Nanobody substitutions at the interface with heme-degrading monooxygenase HmoA

The target was the heme-degrading monooxygenase HmoA from Actinomycetes, possibly a single domain of it: MTVFVTVAAKVKPGSGPGFEEAFAKVSATVKGTPGHVSDRLLRDGSDADRFVLLGTWESEEKFRAWEDAPVHREMTVPFREFWAGPVERTIYHLAVDGADAPGAGR

The starting binder was this nanobody, numbered sequentially rather than by an antibody scheme: QVQLVESGGGLVRTGGSLRLSCAASGSTSGSRRTKWYRQAPGLQREWIATISYAGPPEYASSVEGRFTGSRENEETVYLYLNNLEPEDTAVYYCEVWLHWQDETYWGQGTQVTVSS

Folding the sequences together gives this model.
Amino acid sequence: MTVFVTVAAKVKPGSGPGFEEAFAKVSATVKGTPGHVSDRLLRDGSDADRFVLLGTWESEEKFRAWEDAPVHREMTVPFREFWAGPVERTIYHLAVDGADAPGAGR
Amino acid sequence: QVQLVESGGGLVRTGGSLRLSCAASGSTSGSRRTKWYRQAPGLQREWIATISYAGPPEYASSVEGRFTGSRENEETVYLYLNNLEPEDTAVYYCEVWLHWQDETYWGQGTQVTVSS
Repeated sequence: MTVFVTVAAKVKPGSGPGFEEAFAKVSATVKGTPGHVSDRLLRDGSDADRFVLLGTWESEEKFRAWEDAPVHREMTVPFREFWAGPVERTIYHLAVDGADAPGAGR
Repeated sequence: QVQLVESGGGLVRTGGSLRLSCAASGSTSGSRRTKWYRQAPGLQREWIATISYAGPPEYASSVEGRFTGSRENEETVYLYLNNLEPEDTAVYYCEVWLHWQDETYWGQGTQVTVSS
């Protein structure tokens, strides 16, 4: 089942542009990983130093296989210099897709 | 920051069983890889098991078939010690690695003593 994975963190003050470049590098290396669908980097509208990495995966099993693999450590090296606090990762399972809701364009 | 508590150690006879637990709290950094180690008096700390999400648990040859690891949830991992021998006497430690921060934490350990 498709899952949405968020990784939320604050980055060092003023380092947002550099972090965005780091995300681009990591995103490029993650493409092609079994089960990876897409990812996006979101900047908090109220805090320029806070970001959410939003990933979409075919299943929790596929995401955890990548996250647990030694290659994950290597792929995510570009992020490490930027963290300015705790890194919070959450796995969400799709409960309702608004496009599939009763009455939505049917 | 992560705080780790191992528990479940104790004194048992040869052939006995124990269940160790490794409970991690304080951090919401997500997926955690847990390894078990043990350290007998005067010896170096020895890896004995790895509990991950991505595959079956892995074991050192010295304990394979006797020890079984399992995960209850994001915070808690167990190690079942069966058919214990005096050579299994040691302090048992869990190690937790936080994937996204690349940080490693150790607990204080729990004593296992196996009597003849």

All structures here were computed, and each effect on binding was judged from a prediction of the interface rather than measured.

Round 1 tried D102I in the binder's CDR3, where Asp102 lay against the target's Arg73 and Arg80 and formed salt bridges with both. The variant was predicted to bind worse and was dropped. It could not be placed reliably on the target, but a branched, purely hydrocarbon side chain was probably a poor partner for two charged arginines.

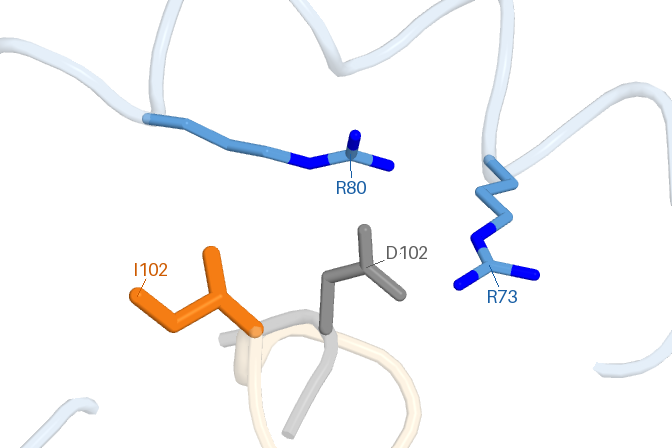
D102I laid onto the earlier design's pose, with the old side chain in gray, the new one in orange and the target's Arg73 and Arg80 in blue. Each close-up shows one of several predicted models, with close polar atoms joined by dashes; the text follows the consensus of the predictions, so the two can differ.

Round 2 made T28L in CDR1, at a threonine that only grazed the target's Val87 and Glu88. The ranking hardly moved, and the starting design stayed. Leu28 found no lasting contact, which suggested that this spot was too peripheral for extra hydrophobic bulk to matter.

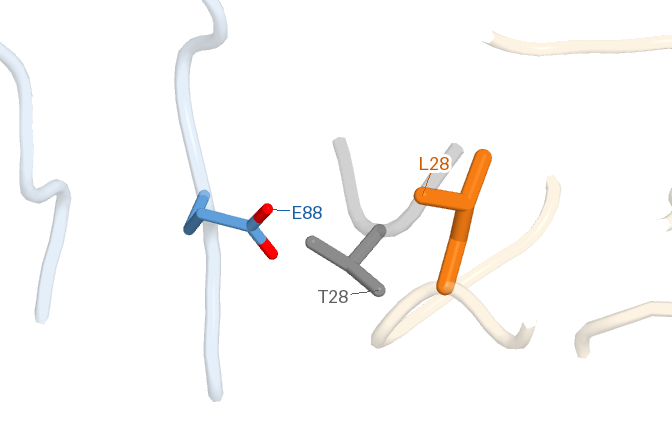
T28L shown with the target's Glu88.

In round 3 the substitution was W100Y in CDR3. Trp100 sat among the target's Val7, Trp66, His72, Thr76, Phe79, Val87 and Arg89, with a hydrogen bond to Glu67 and a backbone hydrogen bond to Trp83. The change was computed to be unfavorable and was discarded. No dependable pose emerged. Tyrosine's smaller ring presumably could not both fill this largely hydrophobic pocket and reproduce the indole's hydrogen bonding.

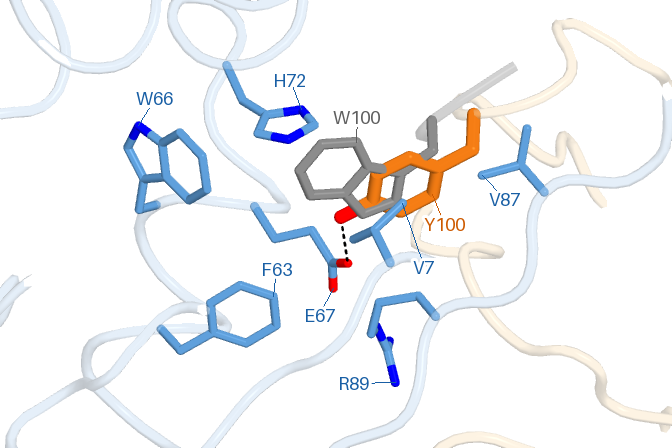
W100Y among the target's Val7, Phe63, Trp66, Glu67, His72, Val87 and Arg89.

Round 4 introduced S52K in CDR2, where Ser52 made marginal contact with the target's Asp68. It ranked about level with the best design so far and was not kept. Lys52 also only brushed Asp68, while the binder's Ala54 stopped packing against that residue. The added positive charge formed no salt bridge, which may be why it brought no gain.

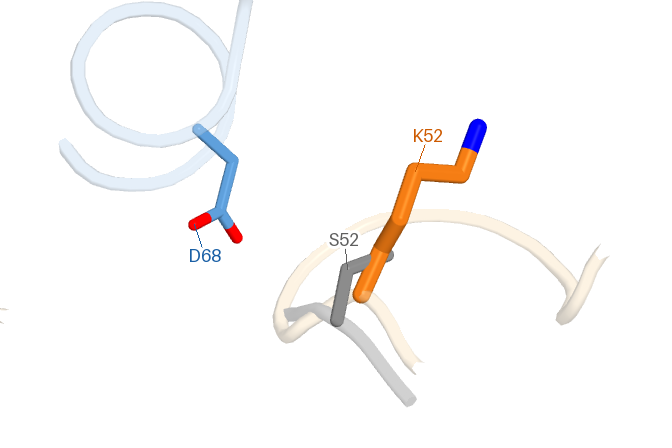
S52K shown with the target's Asp68.

Round 5 tested S31N in CDR1. Ser31 rested against the target's Glu67 and hydrogen-bonded to it. The variant ranked worse, so serine stayed. Its placement was uncertain, though asparagine may have been too bulky to donate a hydrogen bond from where the short hydroxyl did.

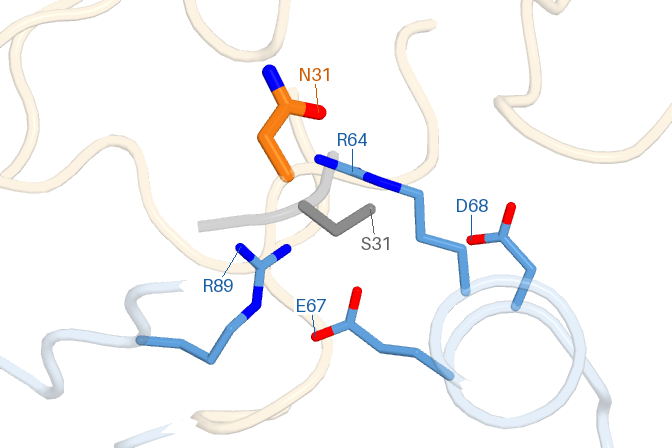
S31N with the target's Arg64, Glu67, Asp68 and Arg89.

Round 6 applied W100M to the CDR3 tryptophan that occupied the target's pocket and bonded to Glu67. This design was predicted to bind far worse and was set aside. It had no trustworthy pose. Methionine is hydrophobic but has neither a broad ring nor a side-chain hydrogen bond donor, so hydrophobicity alone appeared insufficient here.

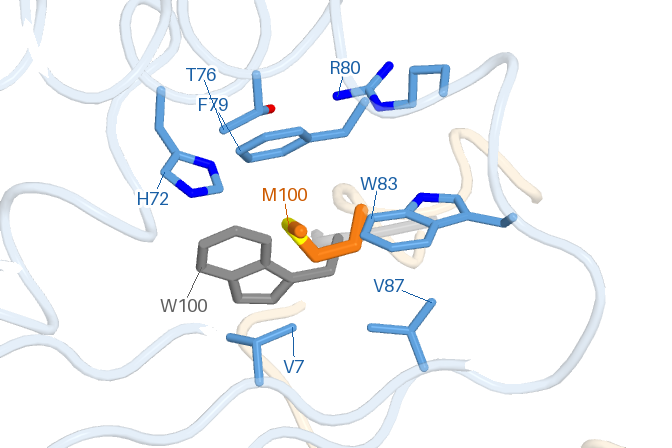
W100M among the target's Val7, His72, Thr76, Phe79, Arg80, Trp83 and Val87.

Round 7 made W97Y in CDR3, where Trp97 leaned on the target's Arg73. The substitution was computed to be favorable, and the variant became the best design so far. Tyr97 only skimmed the target's Arg73 and Arg80. In CDR1, Ser29 gained packing against the target's Glu88 and Arg33 a hydrogen bond to the target's Asp68 backbone, while Ser31 lost its packing on the target's Glu67. The smaller ring may have let the loops settle differently, since it made little contact itself.

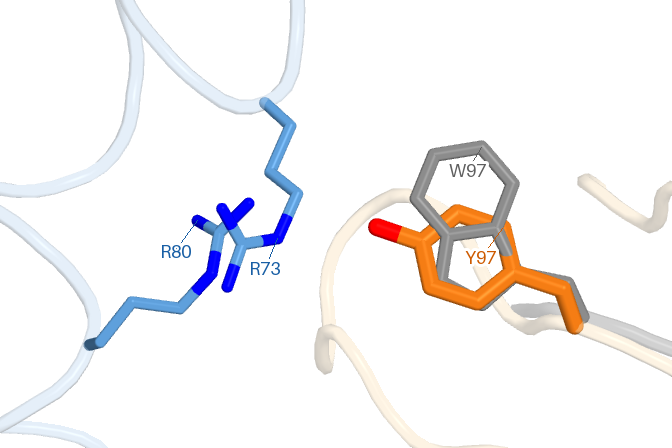
W97Y with the target's Arg73 and Arg80.

Round 8 added S27H to the W97Y design, at a CDR1 serine just within reach of the target's Pro86 and Glu88. Predicted binding was essentially unchanged, and the substitution was left out. His27 lay against Pro86, and the binder's framework residue Glu74 gained a salt bridge to the target's Arg89. These contacts at the rim apparently counted for little.

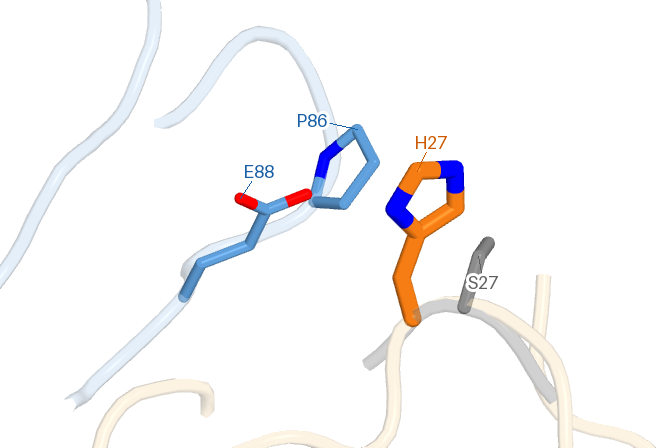
S27H with the target's Pro86 and Glu88.

Round 9 tried H99K in CDR3. His99 packed against the target's Glu67 and Asp68, hydrogen-bonding to Asp68 and to the backbone of Glu67. The variant ranked worse and was dropped. Lys99 bonded to the backbone of the target's Glu67, Asp68 and Ala69, touched Asp68 and His72, and made a backbone hydrogen bond to Arg80. Among other shifts, the binder lost the Ser29 and Arg33 contacts gained in round 7. Despite its complementary charge, a flexible lysine seemed to suit this acidic patch less than a flat ring did.

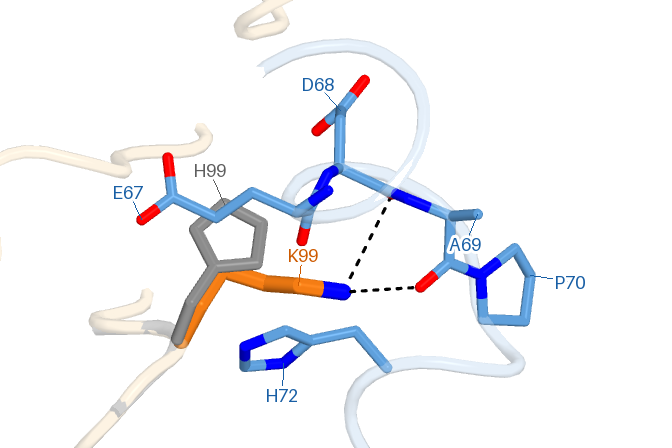
H99K with the target's Glu67, Asp68, Ala69, Pro70 and His72.

In round 10, T28V replaced a CDR1 threonine that had no consistent target contact in the best design so far. The effect was computed to be neutral, and threonine was retained. Val28 lightly touched the target's Val87 and Glu88, with contacts both gained and lost elsewhere. As with leucine, a hydrophobic group seemed to find little to bury against.

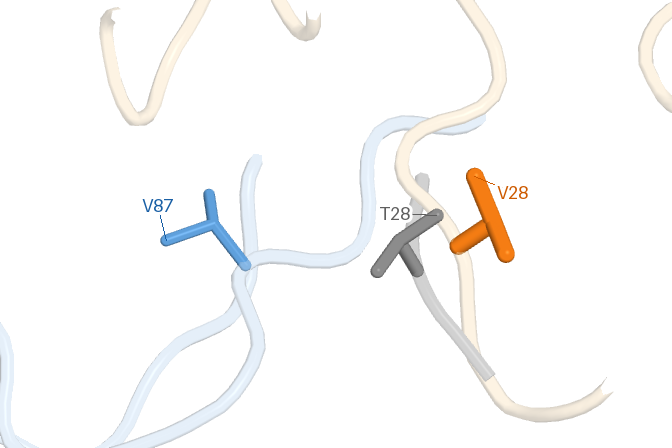
T28V shown with the target's Val87.

Round 11 repeated W100Y, now alongside Tyr97. The binder's Trp100 still held the same pocket contacts and hydrogen bonds to the target's Glu67 and Trp83. The variant ranked far worse and was rejected. Again it could not be positioned with confidence, suggesting that the need for the indole had persisted through the nearby change.

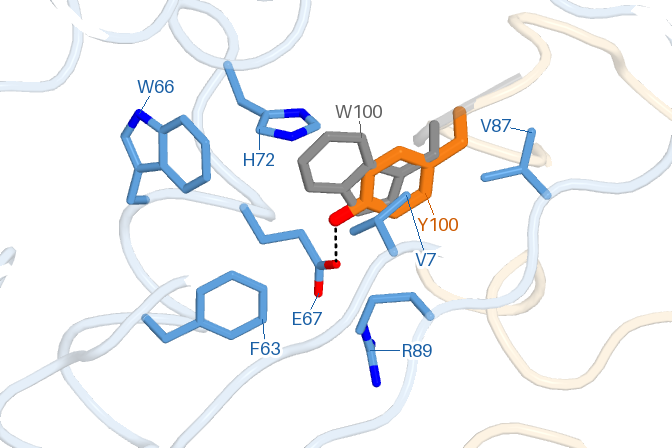
W100Y among the target's Val7, Phe63, Trp66, Glu67, His72, Val87 and Arg89.

Round 12 tested H99Y at the CDR3 histidine that packed and hydrogen-bonded at the target's Glu67 and Asp68. It was predicted to bind better and was carried forward with W97Y. Tyr99 kept the packing on both residues and the bond to Asp68, but not the bond to the Glu67 backbone. The binder's Ser27, Glu74 and Trp100 gained contacts with the target's Pro86, Arg89 and Arg80, respectively, while its Arg33 and Tyr53 lost hydrogen bonds to the target's Asp68 and its Ala54 came off the target's Arg64. A larger ring that could still donate a hydrogen bond may have covered the patch better.

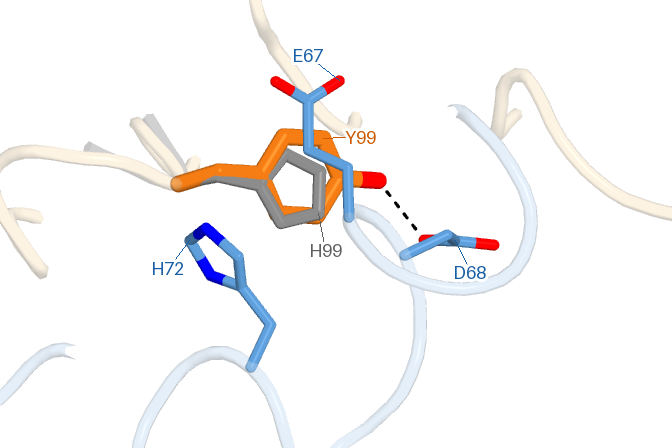
H99Y with the target's Glu67, Asp68 and His72.

Round 13 made Y53S in CDR2, where Tyr53 lay against the target's Arg64. The variant ranked better, making W97Y+H99Y+Y53S the best design so far. Ser53 made only faint contact with the target's Arg64, Glu67 and Asp68, and the binder's Ala54 took up packing against Arg64. The binder's Glu74 lost its salt bridges to the target's Arg64 and Arg89, and its Trp100 no longer touched Arg89. The contacts did not readily explain the gain, although removing bulk may have eased the fit of CDR2.

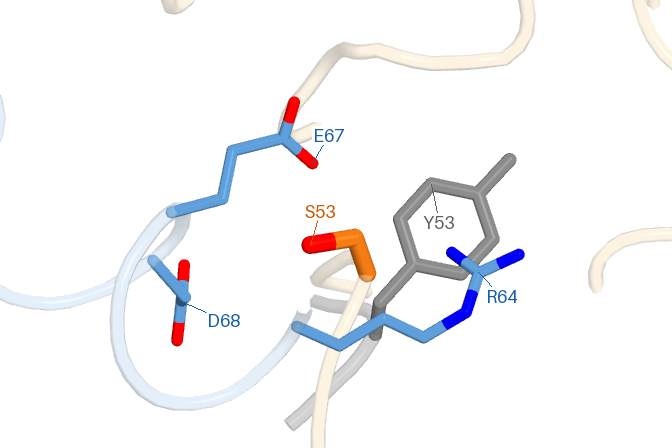
Y53S with the target's Arg64, Glu67 and Asp68.

Round 14 tried the reversion Y99H, at the CDR3 tyrosine that covered the target's Glu67 and Asp68 and bonded to Asp68. This was computed to be unfavorable, so tyrosine remained. His99 made the same kinds of contact, the binder's Glu74 recovered both salt bridges, and its Ser29 formed a backbone-to-backbone hydrogen bond with the target's Arg89. Those additions could not account for the decline, but the result agreed with round 12 in favoring the larger ring.

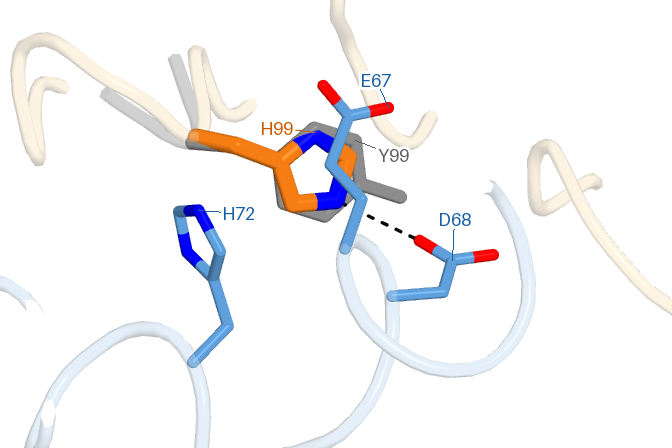
Y99H with the target's Glu67, Asp68 and His72.

Round 15 introduced R33F in CDR1, where Arg33 by then formed a salt bridge with the target's Asp68. The design was predicted to bind far worse and was discarded. Phe33 scarcely reached Asp68, and the binder's Ser31 lost its packing against the target's Arg89. The likely cost was leaving a carboxylate beside a nonpolar ring in place of its charged partner.

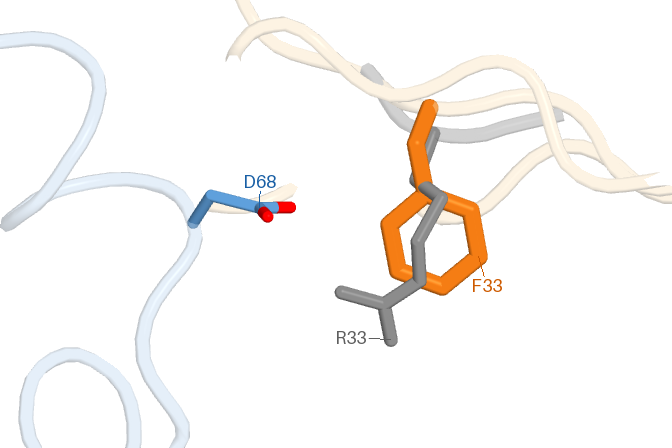
R33F shown with the target's Asp68.

Round 16 tested D102Y in CDR3. Asp102 lay against the target's Arg73 and Arg80, with a salt bridge to Arg73. The variant ranked about the same and was not adopted. Tyr102 packed along the target's Arg73, Thr76, Val77 and Arg80 and hydrogen-bonded to the side chain and backbone of Thr76. The binder's Tyr97 gained a bond to the target's Arg73, and its Trp100 traded a backbone bond to the target's Arg80 for packing on Arg89. The new contacts plausibly offset the lost salt bridge in a way that isoleucine, with no ring or hydroxyl, could not.

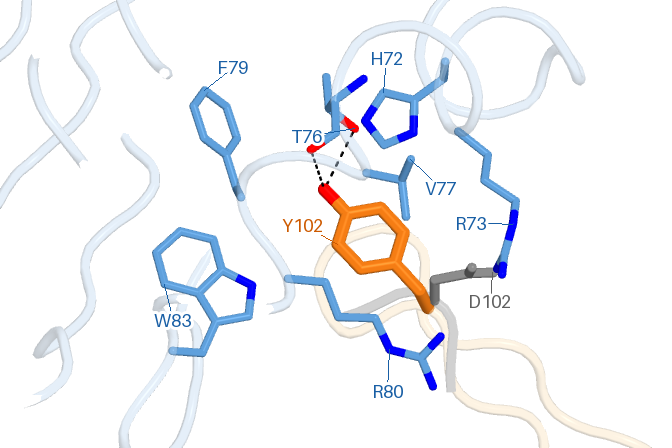
D102Y with the target's His72, Arg73, Thr76, Val77, Phe79, Arg80 and Trp83.

The best design overall carried W97Y+H99Y+Y53S, ranked far better than the start and had a confidently predicted interface: QVQLVESGGGLVRTGGSLRLSCAASGSTSGSRRTKWYRQAPGLQREWIATISSAGPPEYASSVEGRFTGSRENEETVYLYLNNLEPEDTAVYYCEVYLYWQDETYWGQGTQVTVSS

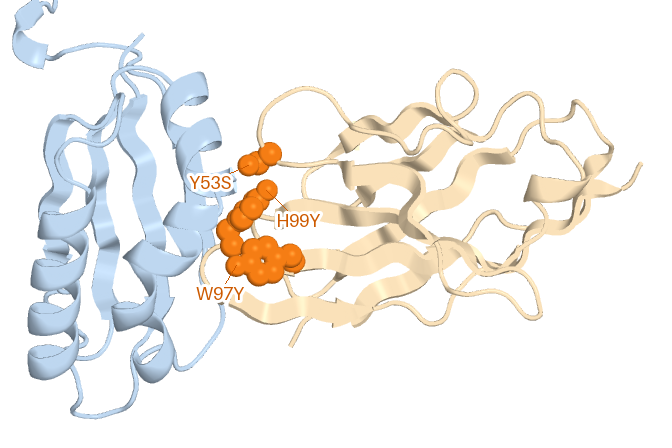
The whole final complex, with the target in pale blue, the binder in pale orange and the side chains that differ from the start as orange spheres.

Taken together, the predictions favored a binder anchored by Trp100 in the target pocket formed by Val7, Trp66, His72, Thr76, Phe79 and Val87. Around the target's acidic Glu67 and Asp68, they favored a small hydroxyl at binder position 31, a positively charged arginine at 33 and a hydrogen-bonding ring at 99, with tyrosine ahead of histidine. Facing the target's Arg73 and Arg80, binder position 102 did about equally well with aspartate or tyrosine, both capable of polar contacts. Smaller side chains were preferred at binder positions 53 and 97, namely serine and tyrosine, while the substitutions tried at 27, 28 and 52 made little difference.

The predictions argued against shrinking the binder's Trp100 to tyrosine or methionine, exchanging its Arg33 or Asp102 for a wholly nonpolar residue, enlarging its Ser31 to asparagine, or placing lysine at 99. Extra contacts or a complementary charge did not by themselves improve predicted binding.